Scientist: What is the target?

Colleague: A LuxR C-terminal-related transcriptional regulator from Yersinia frederiksenii, possibly just one domain of it. The site combines a partly hydrophobic helical surface with neighbouring polar loops.

Scientist: The target sequence is: MNILILSKCKLTSFSFECIFNEKFNNSTSINKATIKSHSTINALVKEVSDETKLILIDMTLTSHVGLHAFLKELEKHIRVIILCESNTDSLIFPGMFNAVLYKRSSISNITKTISRVCNINHATHDRDISAIPQLTTREREALKLIMSGLNNKQIAKELSINYKTVSYYRRNICRKYSVNSLNAHYLKSRI

The starting minibinder, 63 residues long, is: MTKKERLEKYAEEFKKNLEKYADKLSESQKPLYAEIIERLADKGNEDKVVKFIKIFDEEYVDA

A model of the two together, with the target as the first chain:
């Protein structure tokens, strides 16, 4: 099987190559994994094949140009893990990855997440960003609609809530992620 | 000195450099890199220990 890593940080790439090798290419492994790292989306795309099972994406890239289109077109059986510094990094592409890893996580927790994602039955699993623990269920629902491009009136109708309650959710989400506006964060991430 | 002693020394020196250059790193990079270097040294993987340190020096020390 093939594992791809997208990161502009060479040390991050090397760290995760070591983790993947220890997990999949140890002395007891029957089927060895090929692990390759790339610093650009264009180079990564050329390496995607029928043997590709997992893609790790370091969200600390300075530019996400082309990443949204790549994830949207990616075969659904391919597992996607994003690597984040903070919870706000995971807001960029809702529903386009199978798990979030934080660089602050222990290697034990990283390994457990990798095992869980690789063992998921792809026929029934949606990619999901709702692993951010500090958002309420209603805040996550509102966030998904905000990122889909709905305005406050449309969100209020969809969730059967007051328009002012939508504004309250937006403010709480911004506060929890230490951003001034979800629209400003969203635009920065798409450029 | 033994290979094990040498690798332990490399790992300790690296962790001192992590603290020295901490202002160039995120709060999450320090514990990750410290744990990686310890695991590589414990496994006796000298080639990877040396390569890991070389990459760190190029990115943070020599830049």
């Amino acid at each position: 099987m093939n594992i791809l890593i997208l990161s502009k940080c060479k040390l991050t790439s090397f760290s995760f190559e070591c983790i993947f090798n220890e997990k999949f290419n140890n002395s007891t492994s029957i089927n060895k994994a090929t692990i390759k790292s790339h610093s650009t989306i264009n180079a990564l795309v050329k390496e995607v094949s029928d043997e590709t099972k997992l893609i790790l994406i370091d969200m600390t890239l300075t530019s996400h140009v082309g990443l949204h289109a790549f994830l949207k077109e990616l075969e659904k059986h391919i597992r996607v893990i994003i690597l984040c510094e903070s919870n706000t990094d995971s807001l960029i592409f809702p529903g386009m990855f199978n798990a979030v890893l934080y660089k602050r996580s222990s290697i034990s927790n990283i390994t457990k997440t990798i095992s869980r994602v690789c063992n998921i039955n792809h026929a029934t699993h949606d990619r999901d960003i709702s692993a951010i623990p500090q958002l309420t269920t209603r805040e996550r629902e509102a966030l998904k609609l905000i990122m889909s491009g709905l305005n406050n009136k449309q969100i209020a109708k969809e969730l059967s809530i007051n328009y002012k309650t939508v504004s309250y959710y937006r403010r709480n989400i911004c506060r929890k992620y230490s951003v001034n506006s979800l629209n400003a964060h969203y635009l920065k991430s798409r450029i | 000195m033994t290979k094990k002693e040498r690798l332990e020394k490399y790992a300790e020196e690296f962790k001192k450099n992590l603290e020295k250059y901490a202002d160039k790193l995120s709060e999450s990079q320090k514990p990750l890199y410290a744990e990686i270097i310890e695991r590589l040294a414990d496994k006796g993987n000298e080639d990877k220990v040396v390569k890991f340190i070389k990459i760190f020096d190029e990115e943070y020390v020599d830049a």

How do they meet?

Colleague: The binder's second and third helices lie against the target's stretch from Lys10 to Glu22, and the second also reaches Glu85, Lys103, Arg104 and Ile107. All structures and outcomes here come from prediction, with nothing measured in a lab.

Scientist: Mutations are always in the binder, and the partners they touch belong to the target. What about tyrosine in place of Gln29 and aspartate in place of Leu32? Gln29 grazes Cys9 and Lys103, while Leu32 grazes Lys103 and Ile110.

Colleague: That design comes out behind in the prediction, so the starting binder remains the parent sequence, the best so far. Tyr29 packs against Thr60, Leu83, Tyr102 and Lys103, and Asp32 only brushes Ser105. Binder Ser26 and Ser28 lose their hydrogen bonds to Glu85, which may outweigh the added packing.

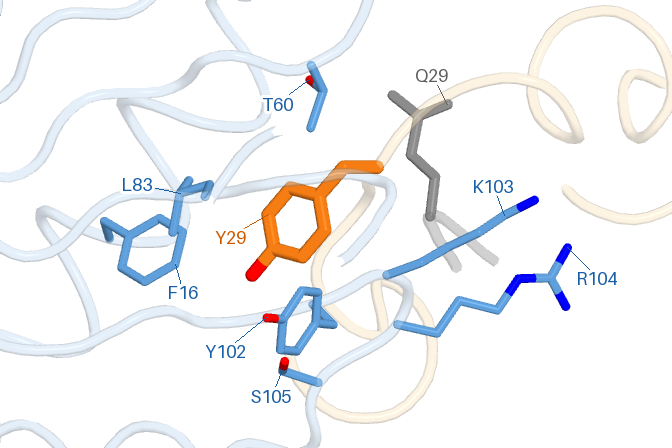
Tyrosine in place of Gln29 near target Thr60, Leu83, Tyr102 and Lys103, with the overlaid old side chain gray, the new one orange and target residues blue. Here and below, any dashes link polar atoms that lie close in one sampled model; some don't hold up in repeat predictions, and the text doesn't count them.

Scientist: Take tryptophan in place of Ser28 and isoleucine in place of Lys48. Ser28 hydrogen-bonds to Glu85 and contacts Lys103 and Arg104; Lys48 rests on Phe14.

Colleague: Computed binding goes down sharply. Ile48 still meets Phe14, while Trp28 touches Thr12, Leu83, Glu85 and Lys103 without the hydrogen bond. The ring may be too bulky there, though either mutation could be responsible.

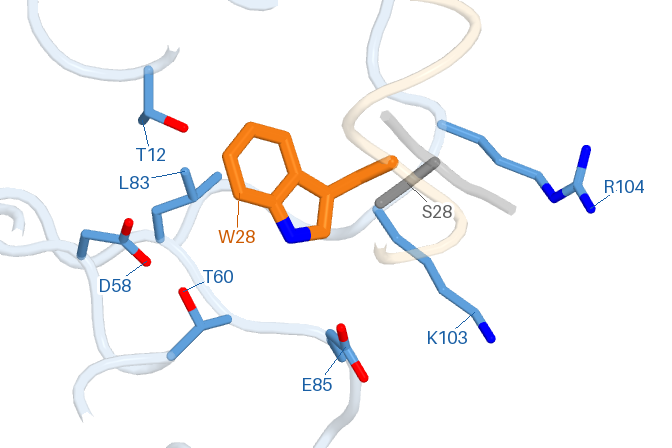
Tryptophan in place of Ser28, with target Thr12, Leu83, Glu85 and Lys103.

Scientist: And histidine in place of Arg39, with leucine in place of Phe52? Arg39 forms a salt bridge with Glu22 and touches Ile107; Phe52 sits against Leu11 and Phe14.

Colleague: The prediction is about level, so the parent sequence stays. His39 hydrogen-bonds to Glu22 and keeps Ile107, and Leu52 retains both hydrophobic partners. Each seems an adequate substitute.

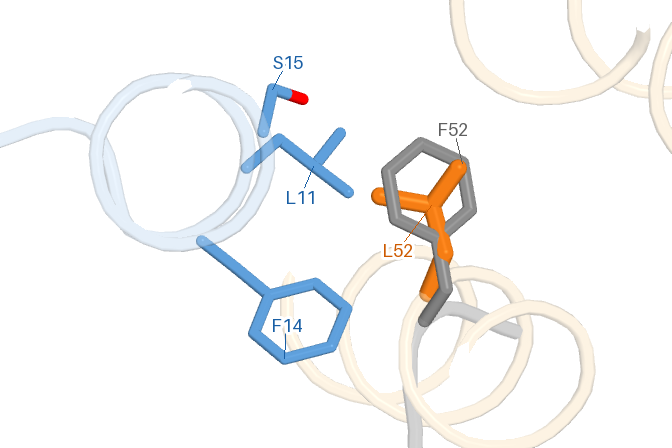
Leucine in place of Phe52, with target Leu11 and Phe14.

Scientist: Tyr33 contacts Leu11 and hydrogen-bonds to Thr12. What happens with histidine in place of Tyr33, plus asparagine in place of Lys48, beside Phe14?

Colleague: Computed binding hardly moves, and neither mutation is kept. His33 stays on Leu11 but bonds to Ser15 instead, and Asn48 still touches Phe14. Binder Glu59 gains a salt bridge to Lys10 while Ser26 loses Glu85, so gains and losses may cancel.

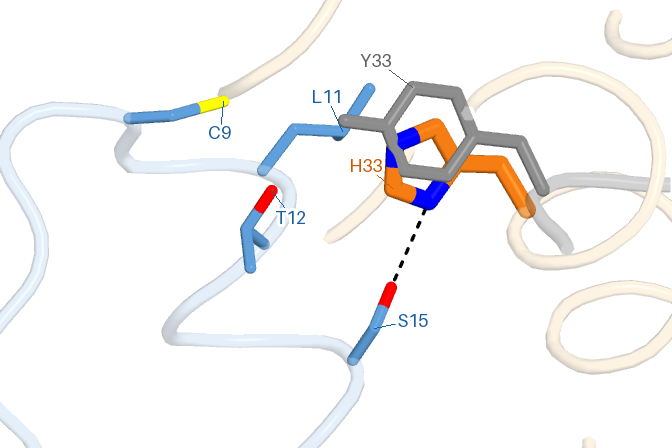
Histidine in place of Tyr33, with target Leu11, Thr12 and Ser15.

Scientist: How about tyrosine in place of Phe52 and lysine in place of Phe56? Both phenylalanines touch Leu11, and Phe52 also touches Phe14.

Colleague: They are predicted to destabilize the complex severely, and no reliable arrangement emerges. A hydroxyl and a charge on this hydrophobic patch would probably be costly to shield from water.

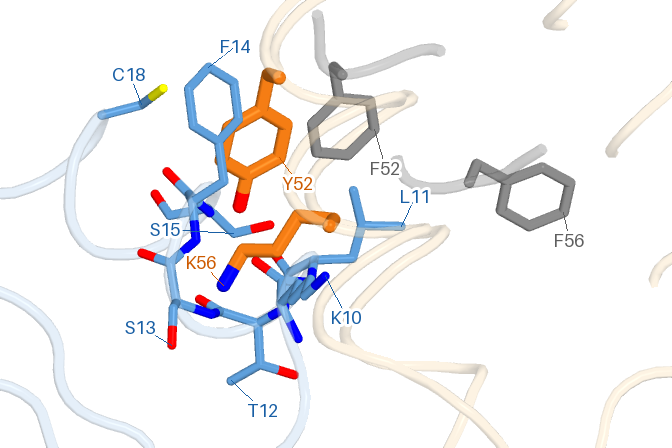
Tyrosine in place of Phe52 and lysine in place of Phe56, overlaid on the earlier pose near target Leu11 and Phe14.

Scientist: Ile55 lies against Lys10, Leu11 and Phe14. What does phenylalanine in place of Ile55 do?

Colleague: It is inferior by the score. The ring keeps those partners and binder Glu58 gains a salt bridge to Lys10, but Tyr33 loses its Thr12 bond and Ile36 leaves Ile19. The extra bulk may shift the neighbouring helix.

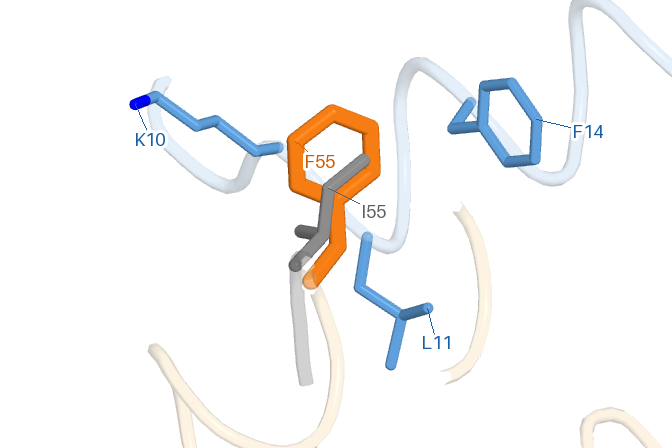
Phenylalanine in place of Ile55, with target Lys10, Leu11 and Phe14.

Scientist: And isoleucine in place of Leu32, which lightly touches Lys103 and Ile110?

Colleague: It is predicted to impair binding greatly. Ile32 brushes those residues and Phe16, so the contacts don't explain the drop. Branching close to the backbone might suit this helical position poorly.

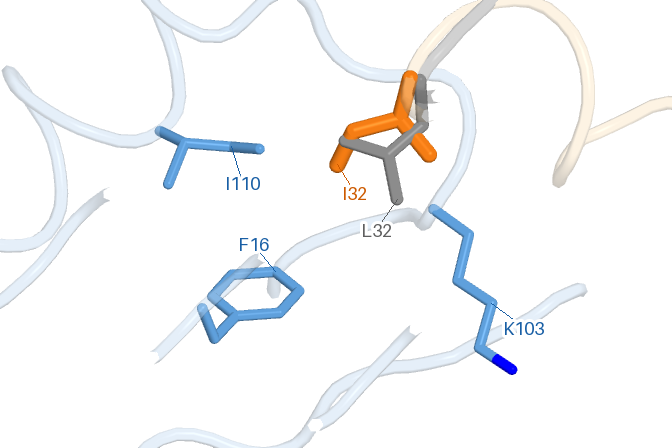
Isoleucine in place of Leu32, with target Phe16, Lys103 and Ile110.

Scientist: Consider leucine in place of Glu35 and lysine in place of Ile55. Glu35 touches Ile107 and bonds to its backbone; Ile55 covers Lys10, Leu11 and Phe14.

Colleague: The design falls far behind in the prediction, with no trustworthy binding position. Lys55 would put a positive charge beside Lys10 and on a hydrophobic surface. That is a plausible cause, but Leu35 also gives up a hydrogen bond.

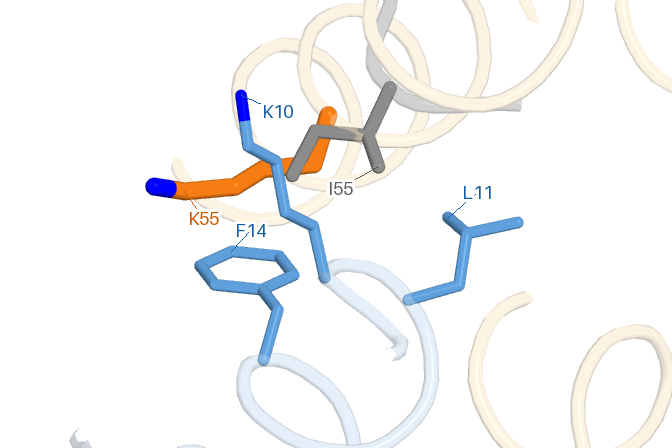
Lysine in place of Ile55, with target Lys10, Leu11 and Phe14.

Scientist: What of glutamate in place of Ser28, which bonds to Glu85, and tryptophan in place of Lys51, which rests on Phe14?

Colleague: Computed binding goes down steeply. Glu28 touches Lys103 and Arg104 but loses Glu85, which may repel it. Trp51 meets Phe14 while binder Ile55 loses it, suggesting crowding. Binder Ser26 and Tyr33 also lose hydrogen bonds.

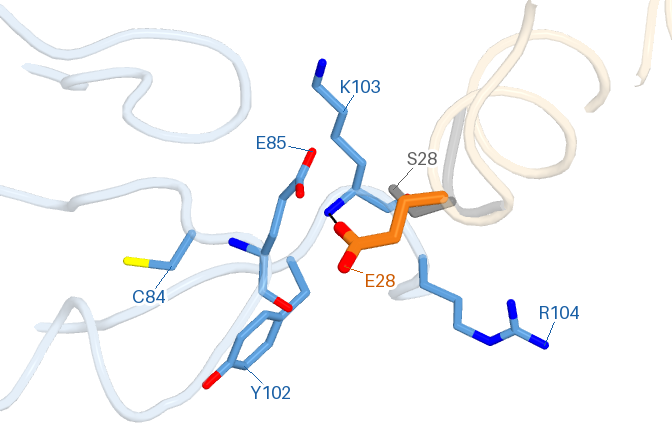
Glutamate in place of Ser28, with target Glu85, Lys103 and Arg104.

Scientist: Suppose we have arginine in place of Phe52, against Leu11 and Phe14, and lysine in place of Glu59, which skims Lys10.

Colleague: That is far inferior by the score, and the binder finds no convincing placement. Arg52 would bring charge onto the hydrophobic patch and Lys59 could repel Lys10; their effects can't be separated.

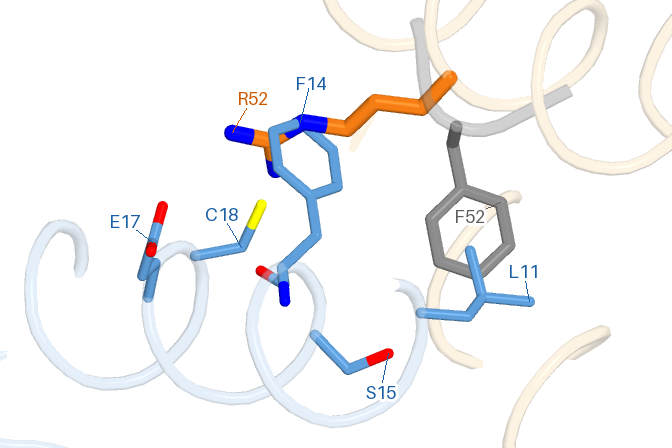
Arginine in place of Phe52, overlaid on the earlier pose near target Leu11 and Phe14.

Scientist: What about alanine in place of Ser28 and proline in place of Glu35? The old residues hydrogen-bond to Glu85 and the Ile107 backbone, respectively.

Colleague: Predicted binding is essentially unchanged, so the parent sequence stands. Ala28 touches Glu85 and Lys103, and Pro35 touches Ile107. Both hydrogen bonds disappear, suggesting neither is essential, and even proline, which usually disrupts helices, is tolerated here.

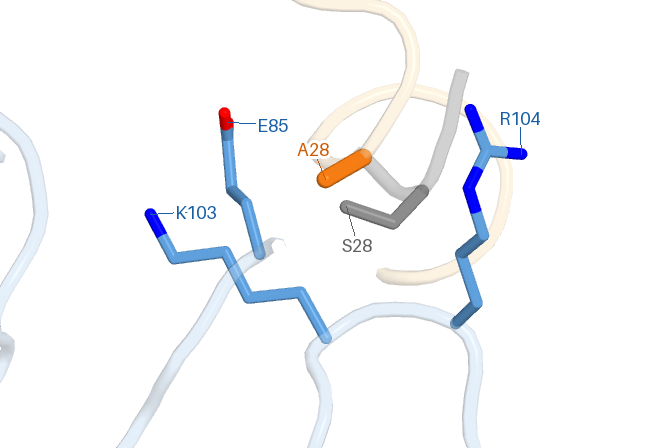
Alanine in place of Ser28, with target Glu85, Lys103 and Arg104.

Scientist: And asparagine in place of Gln29, which grazes Cys9 and Lys103, with valine in place of Phe52, on Leu11 and Phe14?

Colleague: This design comes out ahead in the prediction and becomes the parent sequence. Asn29 hydrogen-bonds to Lys103, and Val52 keeps both hydrophobic partners. Binder Leu32, Glu35 and Arg39 add packing on Ser15, Ser106 and Glu22, respectively. Smaller side chains may let the helices settle closer, though neither mutation can be credited alone.

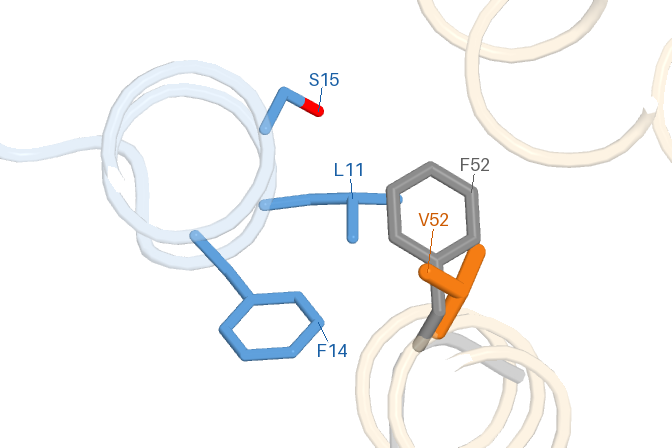
Valine in place of Phe52, with target Leu11 and Phe14.

Scientist: From there, what about glutamate in place of both Tyr33 and Lys48? Tyr33 contacts Leu11 and bonds to Thr12, and Lys48 lies on Phe14.

Colleague: The pair is predicted to impair binding heavily. Glu33 keeps those contacts and adds a salt bridge to Lys103, but Glu48 scarcely reaches Phe14, and binder Ser28 loses Lys103 and Arg104. Burying a charge beside Leu11 may cost more than the bridge repays.

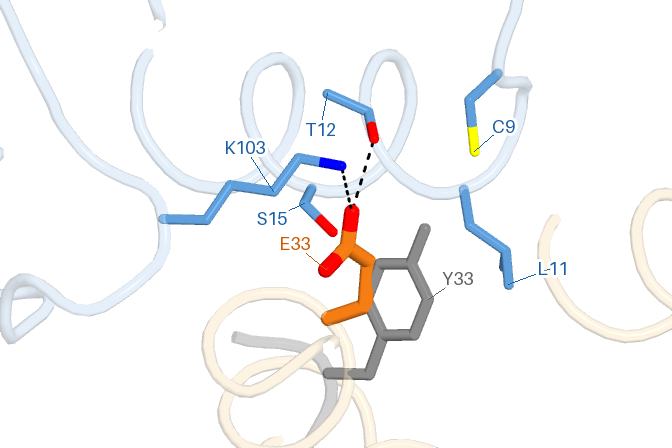
Glutamate in place of Tyr33, with target Leu11, Thr12 and Lys103.

Scientist: And histidine in place of Tyr33 alone, at that same spot by Leu11 and Thr12?

Colleague: Computed binding goes down a long way. His33 again touches Leu11 and bonds to Ser15, but binder Val52 and Phe56 both lose Leu11. Histidine was tolerated alongside Phe52 and Asn48, so context appears to matter: with the smaller valine, tyrosine may be needed to support the packing.

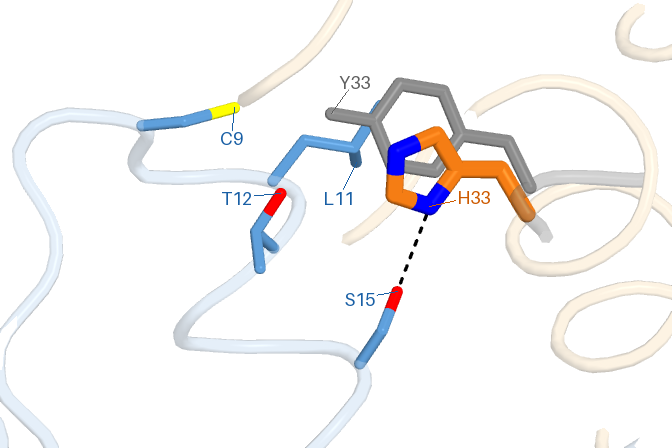
Histidine in place of Tyr33, with target Cys9, Leu11, Thr12 and Ser15.

Scientist: What does glycine in place of Ser28 do, where serine bonds to Glu85 and contacts Lys103 and Arg104?

Colleague: It is predicted to stabilize the complex, and it joins the parent sequence. Gly28 bonds to Glu85 through its backbone. Binder Asn29 gains a hydrogen bond to Thr12, Tyr33 bonds to that residue's backbone, and Leu32 packs against Phe16. Removing the side chain probably allows a closer approach.

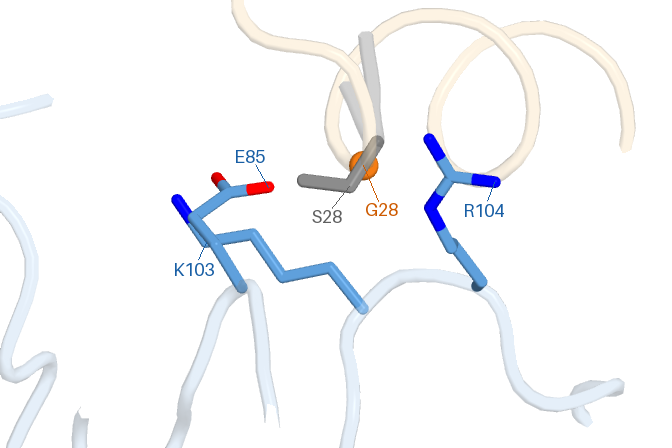
Glycine in place of Ser28, with target Glu85, Lys103 and Arg104.

Scientist: How about asparagine in place of both Glu35 and Lys48? Glu35 touches Ser106 and Ile107 and bonds to the latter's backbone; Lys48 touches Phe14.

Colleague: The design is superior by the score, and both mutations carry forward. Asn35 keeps only its Ile107 packing, Asn48 reaches Cys18 as well as Phe14, and binder Tyr33 now packs against Thr12. Binder Leu32, Ile36 and Arg39 lose some packing, so the contacts don't clearly explain the gain.

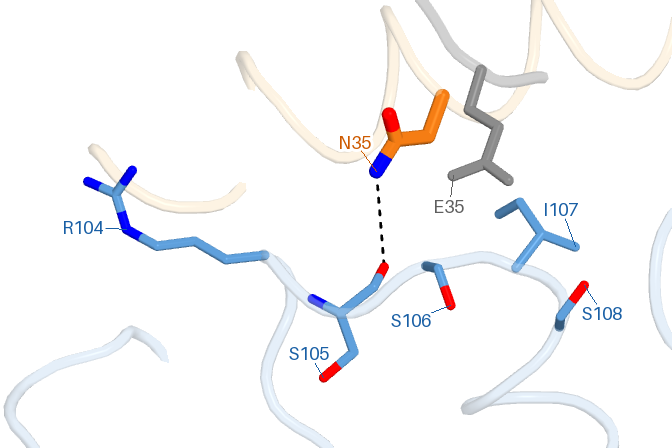
Asparagine in place of Glu35, with target Ser106 and Ile107.

Scientist: And aspartate in place of Val52, which sits against Leu11 and Phe14?

Colleague: It is predicted to destabilize the complex drastically, leaving no dependable model of the interface. A carboxylate there would likely shed its water without finding a polar partner.

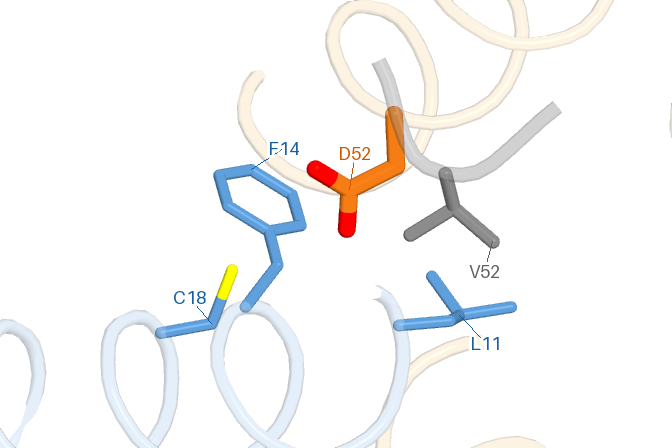
Aspartate in place of Val52, overlaid on the earlier pose near target Leu11, Phe14 and Cys18.

Scientist: What about proline in place of Leu40, which rests against Cys18?

Colleague: It comes out far behind in the prediction, and the binder's position becomes uncertain. Proline lacks a backbone amide hydrogen and probably distorts the helix at this point, besides removing leucine's packing.

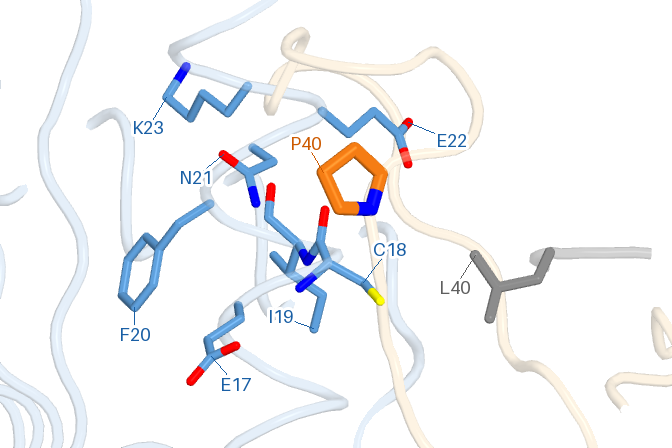
Proline in place of Leu40, overlaid on the earlier pose near target Cys18, Ile19 and Glu22.

Scientist: Which design is best overall?

Colleague: The one carrying Gly28, Asn29, Asn35, Asn48 and Val52. It is far ahead of the start in the prediction, with a confidently modelled interface. Its sequence is: MTKKERLEKYAEEFKKNLEKYADKLSEGNKPLYANIIERLADKGNEDNVVKVIKIFDEEYVDA

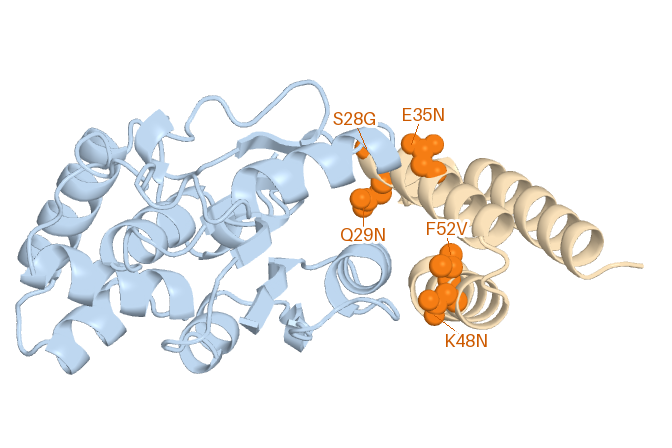
The final complex, with the target pale blue, the binder pale orange and side chains that differ from the start as orange spheres.

Scientist: So what does this target want from a binder?

Colleague: The predictions favor nonpolar cover for target Leu11 and Phe14, supplied by binder Val52, Ile55 and Phe56, with Tyr33 linking Leu11 to Thr12. Binder Leu32, Ile36 and Leu40 extend the packing to Phe16, Ile19 and Cys18. Near target Glu85 and Lys103, they favor glycine at binder position 28 and a short hydrogen-bonding side chain at 29. Asparagines at 35 and 48 are favored as a pair. At the edges, binder Arg39 and Lys43 form salt bridges with target Glu22, and Glu59 bonds to the backbone of Lys10 and Leu11.

They disfavor aspartate at binder position 52, phenylalanine at 55, isoleucine at 32, proline at 40, and histidine at 33 once Val52 is present. Judging from paired mutations, bulk at 28 and charge at 33, 55 or 56 also look best avoided.